# Fitting a nanobody to ribosomal protein L37AE/L43A

A tryptophan in a short helical stretch was the most distinctive residue of this site on ribosomal protein L37AE/L43A from Hyphomicrobiales. The site also included cysteine-bearing loops and several acidic side chains.

Target: MNADDTITCPRCRQGLVIPVKVKRTGEVIYLCEECEAVWFSPDTIDYATFNYFNLYMERLGLPDSWAELERIQR

Starting nanobody: QVQLQESGGGLEQPGGSLRLSCATSGVIFSRYKLGWYRQAPGKQRELVATFNRAGDTIYADFVEGRFTISRDNAKNTVYLQMNGLRPEDTAVYYCHAVYRYGRLFSDEEYWGQGTQVTVSS

Structures and binding effects alike were predicted from modelled interfaces, not measured. Numbering runs sequentially along each chain, without an antibody scheme. Every swap was in the nanobody, and each variant was compared with the template, the best design up to that point.

## Glycine in place of Asp56

Flag on this CDR2 swap: possible large affinity loss. Asp56 had formed a salt bridge with target Arg11 and a hydrogen bond with target Tyr52. Glycine has no side chain for either job, which may be why no reliable pose emerged.

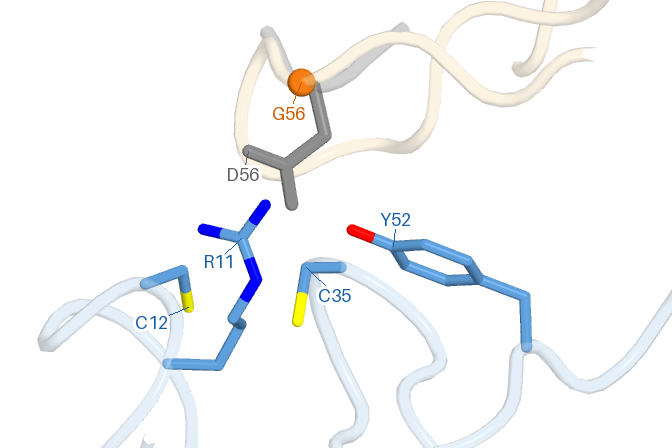
Glycine in place of Asp56, overlaid on the earlier pose near Arg11 and Tyr52, with old side chains gray, new ones orange and target residues blue. Here and below, any dashes link polar atoms that lie close in one sampled model; only those that persist from model to model count as bonds in the text.

## Valine in place of Asn52, serine in place of Tyr59, isoleucine in place of Asp107

The predicted call was much weaker binding, with docking uncertain. In CDR2, Asn52 had hydrogen-bonded to the backbone of target Cys35, while Tyr59 only grazed the target. CDR3's Asp107 had bonded to target Ser65 and the Trp66 backbone. Valine and isoleucine side chains cannot make such bonds.

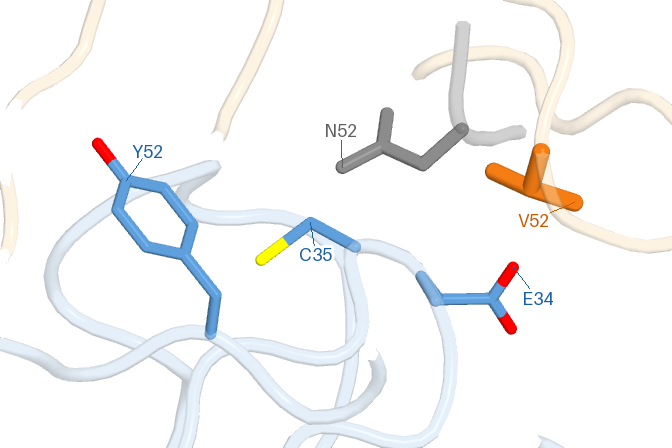
Valine in place of Asn52, near target Glu34, Cys35 and Tyr52.

## Isoleucine in place of Leu34, threonine in place of Gly102, leucine in place of Phe105

This variant's predicted engagement intensified, and it became the template. In CDR3, Gly102 had only brushed target Trp66. Threonine packed against Trp66 and Glu33 and made a backbone hydrogen bond to target Arg71. Leu105 kept phenylalanine's contacts with target Ala67 and Leu69 through Arg71, but lost Val20.

CDR1 position 34 had no steady contact either way, and binder Leu47 and Thr50 lost theirs. The added packing plausibly helped, though no swap was isolated.

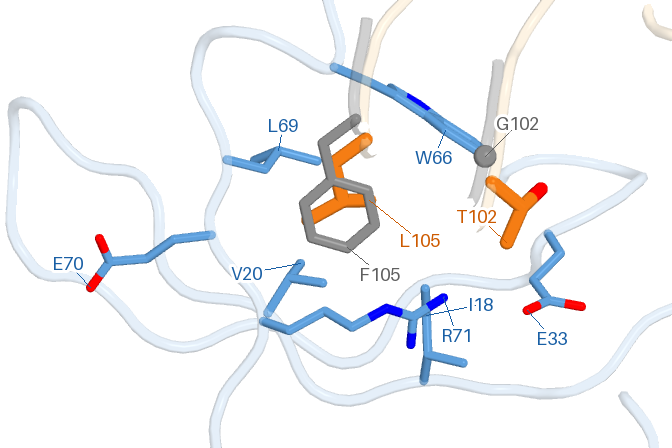
Leucine in place of Phe105 and threonine in place of Gly102, near target Trp66, Leu69 and Arg71.

## Leucine in place of Asn52, asparagine in place of Ala54, histidine in place of Arg100

According to the structural model, these swaps sharply decreased binding and left the pose unresolved. CDR3's Arg100 had formed salt bridges with target Glu36 and Asp64, a poor job for shorter, mostly neutral histidine. The CDR2 swaps removed Asn52's bonding amide and put a polar group where Ala54 had met target Cys12 and Cys35.

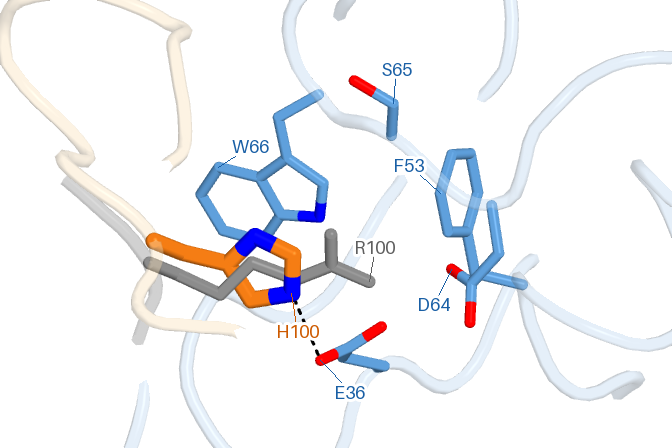
Histidine in place of Arg100, near target Glu36, Asp64 and Trp66.

## Isoleucine in place of Asp56, isoleucine in place of Arg100, glycine in place of Tyr101

These swaps were flagged for a steep predicted affinity loss. No dependable pose formed, perhaps because the isoleucines could not pair with target Arg11, Glu36 or Asp64. CDR3's Tyr101 had only skimmed target Trp66.

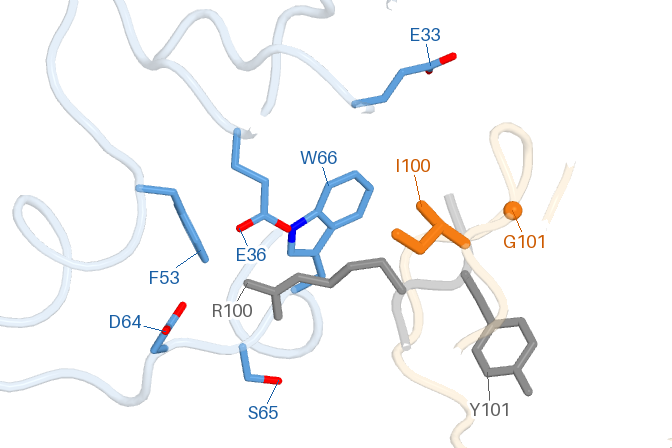
Isoleucine in place of Arg100 and glycine in place of Tyr101, near target Glu36, Asp64 and Trp66.

## Valine in place of Ala54

Here the predicted call was enhanced binding. Valine kept alanine's packing on target Cys12 and Cys35 and also reached Glu34, suggesting room for a little more hydrophobic bulk. Next door, binder Arg53 gained a bond to the target's Glu34 backbone and a salt bridge with Glu36, although binder Asn52 lost its packing on Cys35. Valine was carried forward.

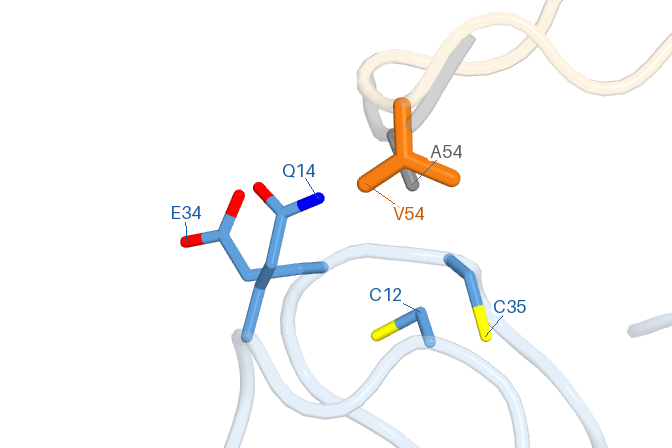
Valine in place of Ala54, near target Cys12, Glu34 and Cys35.

## Proline in place of Thr102, threonine in place of Leu104, aspartate in place of Glu108

Engagement likely strengthened with this CDR3 variant, which became the template. Proline made the same contacts as threonine, and positions 104 and 108 had no steady ones before or after. The contacts therefore did not explain the gain, though proline may have stiffened the loop.

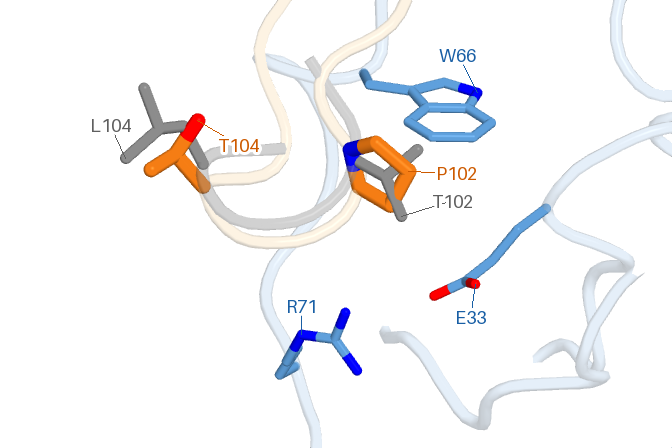
Proline in place of Thr102 and threonine in place of Leu104, with target Glu33, Trp66 and Arg71.

## Histidine in place of Lys33, phenylalanine in place of Asn52, proline in place of Arg100

The model had binding falling steeply, with no trustworthy pose. CDR1's Lys33 had joined Arg100 in pairing with target Glu36 and Asp64, so these acids presumably lost both partners. Phenylalanine also lacked Asn52's bonding amide.

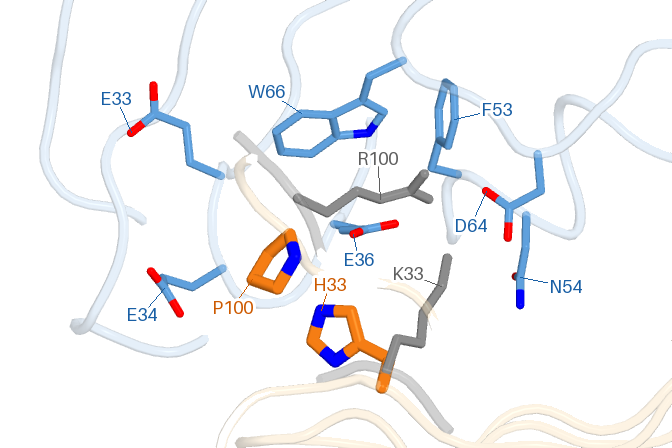
Proline in place of Arg100 and histidine in place of Lys33, overlaid on the earlier pose near target Glu36 and Asp64.

## Glutamine in place of Arg53, phenylalanine in place of Asp56, phenylalanine in place of Ser106

Flag on this trio: possible major affinity loss. CDR2's Arg53 had formed salt bridges with target Glu34 and Glu36, which glutamine hardly reached. Phe56 packed on target Arg11, Tyr52 and the cysteines, while CDR3 position 106 stayed peripheral. Extra packing apparently could not replace the charge pairs.

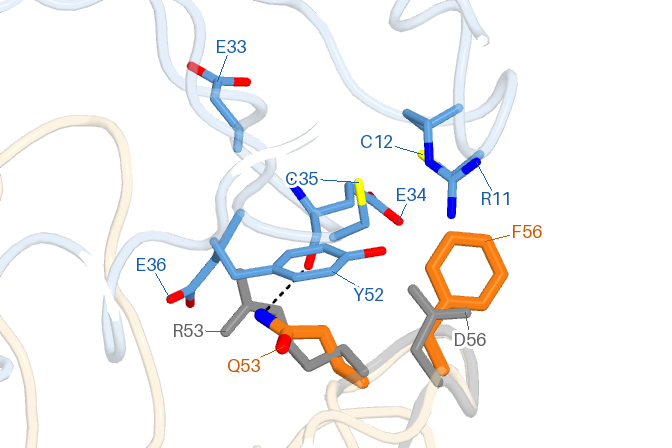
Glutamine in place of Arg53 and phenylalanine in place of Asp56, near target Arg11, Glu34 and Glu36.

## Glutamate in place of Arg53

The prediction was greatly reduced binding, without a convincing pose. The swap brought a negative charge to target Glu33, Glu34 and Glu36, probably turning attraction into repulsion.

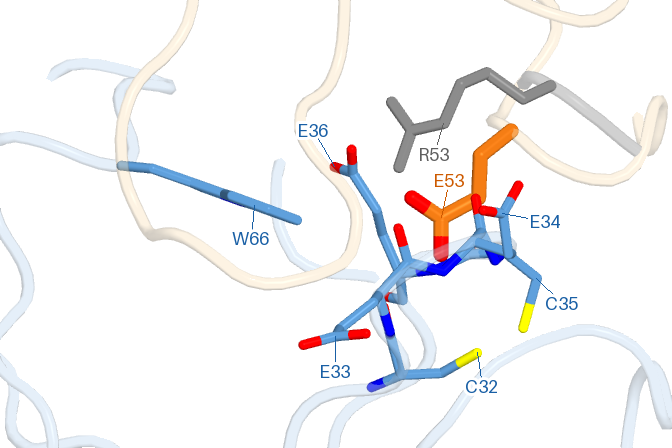
Glutamate in place of Arg53, overlaid on the earlier pose near target Glu33, Glu34 and Glu36.

## Methionine in place of Arg100, valine in place of Pro102, isoleucine in place of Leu105

This variant's predicted engagement faded badly. Met100 still packed on target Trp66 but made no salt bridges, the likeliest cause. Val102 matched proline's contacts, Ile105 lost target Glu70, and binder Arg53 shed several polar links.

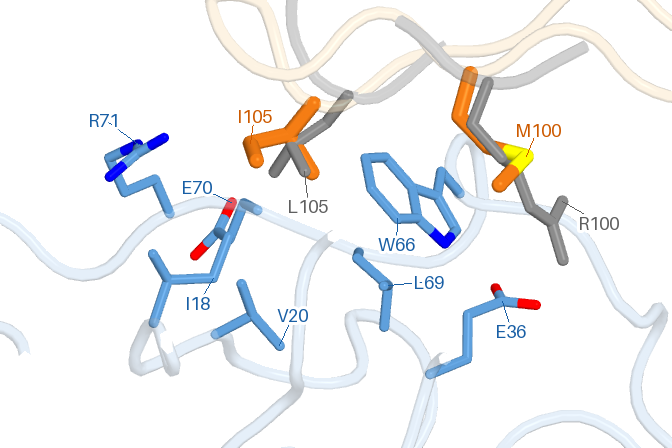
Isoleucine in place of Leu105 and methionine in place of Arg100, near target Glu36, Trp66 and Leu69.

## Asparagine in place of Arg53, arginine in place of Val54, phenylalanine in place of Leu105

According to the model, binding decreased. Asn53 gave up the salt bridges, and Arg54 did not recover them, while losing valine's contact with target Cys12. Phe105 spread onto target Ile18, Val20 and Trp66, but apparently could not compensate.

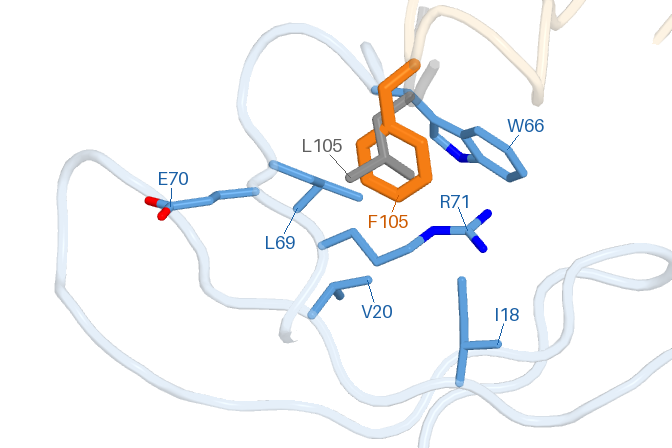
Phenylalanine in place of Leu105, near target Ile18, Val20 and Trp66.

## Histidine in place of Thr50, tyrosine in place of Arg53, tryptophan in place of Asp56

These CDR2 swaps raised a flag for a large predicted affinity drop. His50 gained a hydrogen bond to target Asn54. Tyr53 merely packed on target Glu34, and Trp56 on Arg11 and the cysteines, so lost salt bridges probably dominated.

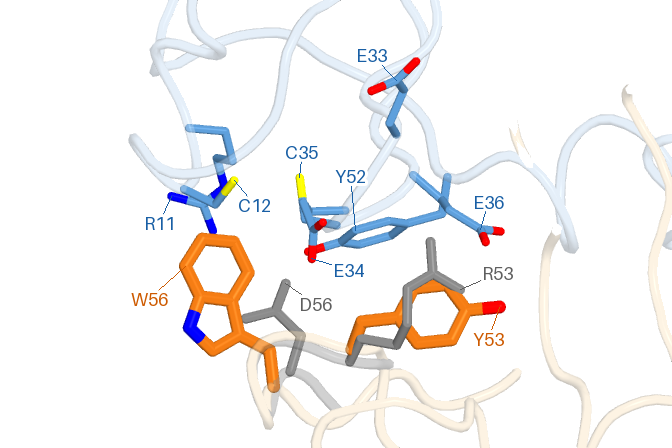
Tyrosine in place of Arg53 and tryptophan in place of Asp56, near target Arg11, Cys35 and Glu34.

## Serine in place of Arg100

The predicted call was far weaker binding. Serine still touched target Trp66 but lost the Glu36 and Asp64 salt bridges and the bond to the Asp64 backbone. This lone swap suggested that touching the tryptophan was not enough.

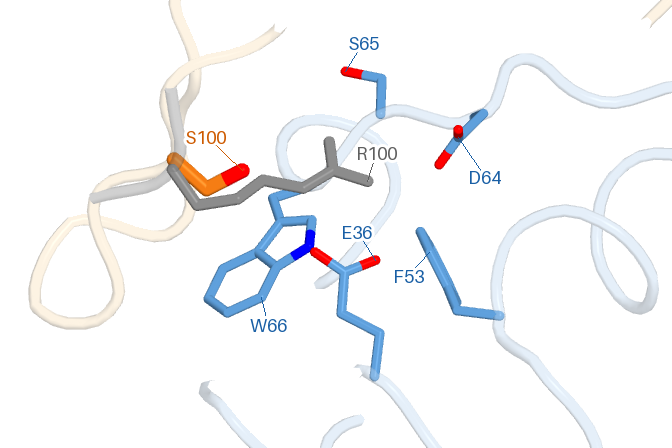
Serine in place of Arg100, near target Glu36, Asp64 and Trp66.

## Lysine in place of Arg100, alanine in place of Pro102, alanine in place of Ser106

Engagement likely fell a long way. Lysine kept arginine's salt bridges and backbone bond, so missing charge was not the explanation. Ala102 lost target Trp66, binder Arg53 lost its bridge to target Glu36, and position 106 stayed marginal. Those losses, or lysine's different geometry, could have been responsible.

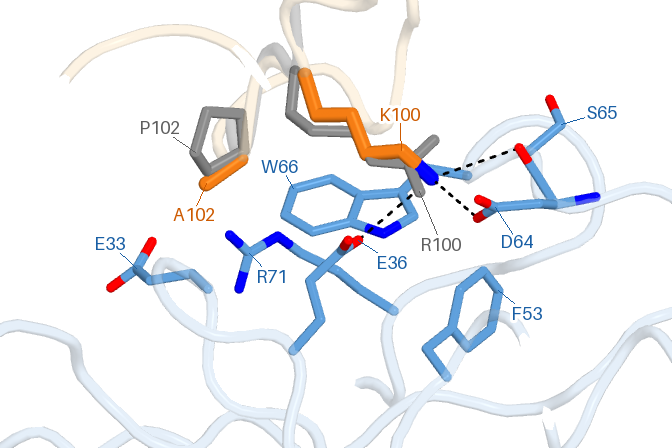
Lysine in place of Arg100 and alanine in place of Pro102, near target Glu36, Asp64 and Trp66.

## Arginine in place of Asp107

The model showed much poorer binding and no settled pose. Aspartate had hydrogen-bonded to target Ser65 and the Trp66 backbone. Arginine, a long hydrogen-bond donor, probably could not stand in for a compact acceptor, even with target Asp64 nearby.

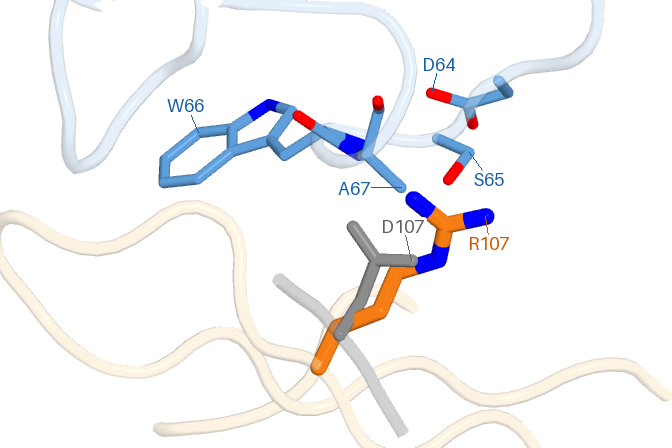
Arginine in place of Asp107, overlaid on the earlier pose near target Asp64, Ser65 and Trp66.

## Methionine in place of Leu105

Flag on this swap: possibly no real effect on affinity. Methionine kept target Leu69 and Arg71 and traded Glu70 for Trp66, seemingly an even exchange. Leucine stayed.

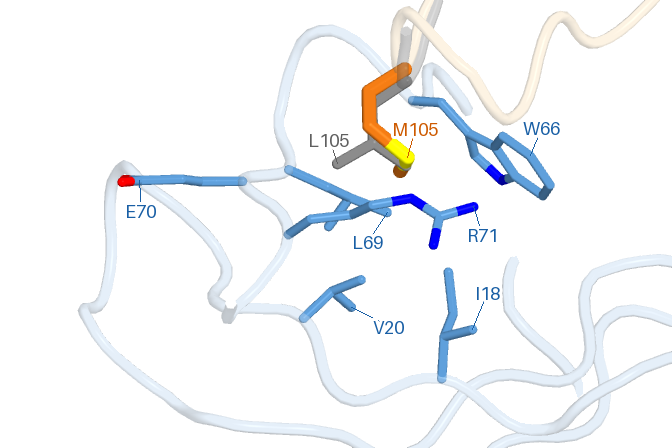
Methionine in place of Leu105, near target Trp66, Leu69 and Arg71.

## The resulting design

The best design carried Ile34, Val54, Pro102, Thr104, Leu105 and Asp108. It had a confidently modelled interface and was predicted to bind far better than the starting nanobody.

Final nanobody: QVQLQESGGGLEQPGGSLRLSCATSGVIFSRYKIGWYRQAPGKQRELVATFNRVGDTIYADFVEGRFTISRDNAKNTVYLQMNGLRPEDTAVYYCHAVYRYPRTLSDDEYWGQGTQVTVSS

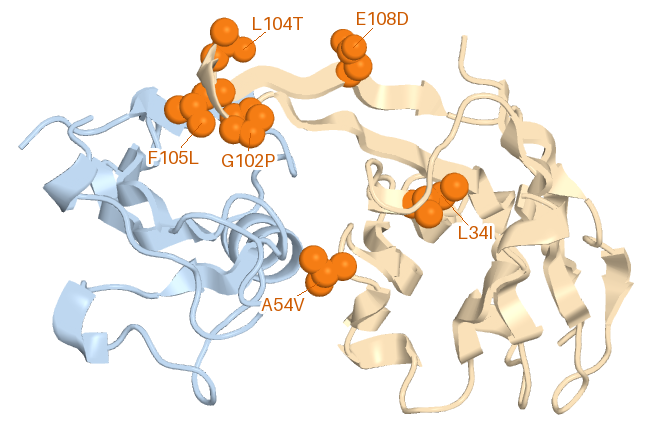
The final complex, with the target pale blue, the nanobody pale orange and changed side chains as orange spheres.

## What this target wants

The predictions favored matched charges: binder Arg53 at target Glu34 and Glu36, Arg100 at Glu36 and Asp64, and Asp56 at Arg11. They also favored Asp107 as a compact acceptor at target Ser65 and Trp66. Single swaps supported each of these. Binder Lys33 and Asn52 looked worth keeping too, though they were only changed in combinations.

Around those polar anchors, the models preferred modest nonpolar side chains: valine at 54 against the target's cysteines, leucine or methionine at 105 against its Leu69 strand, and, less certainly, proline at 102 against its Trp66. They argued against reversing the charges, shortening the anchors, or trading salt bridges for aromatic bulk.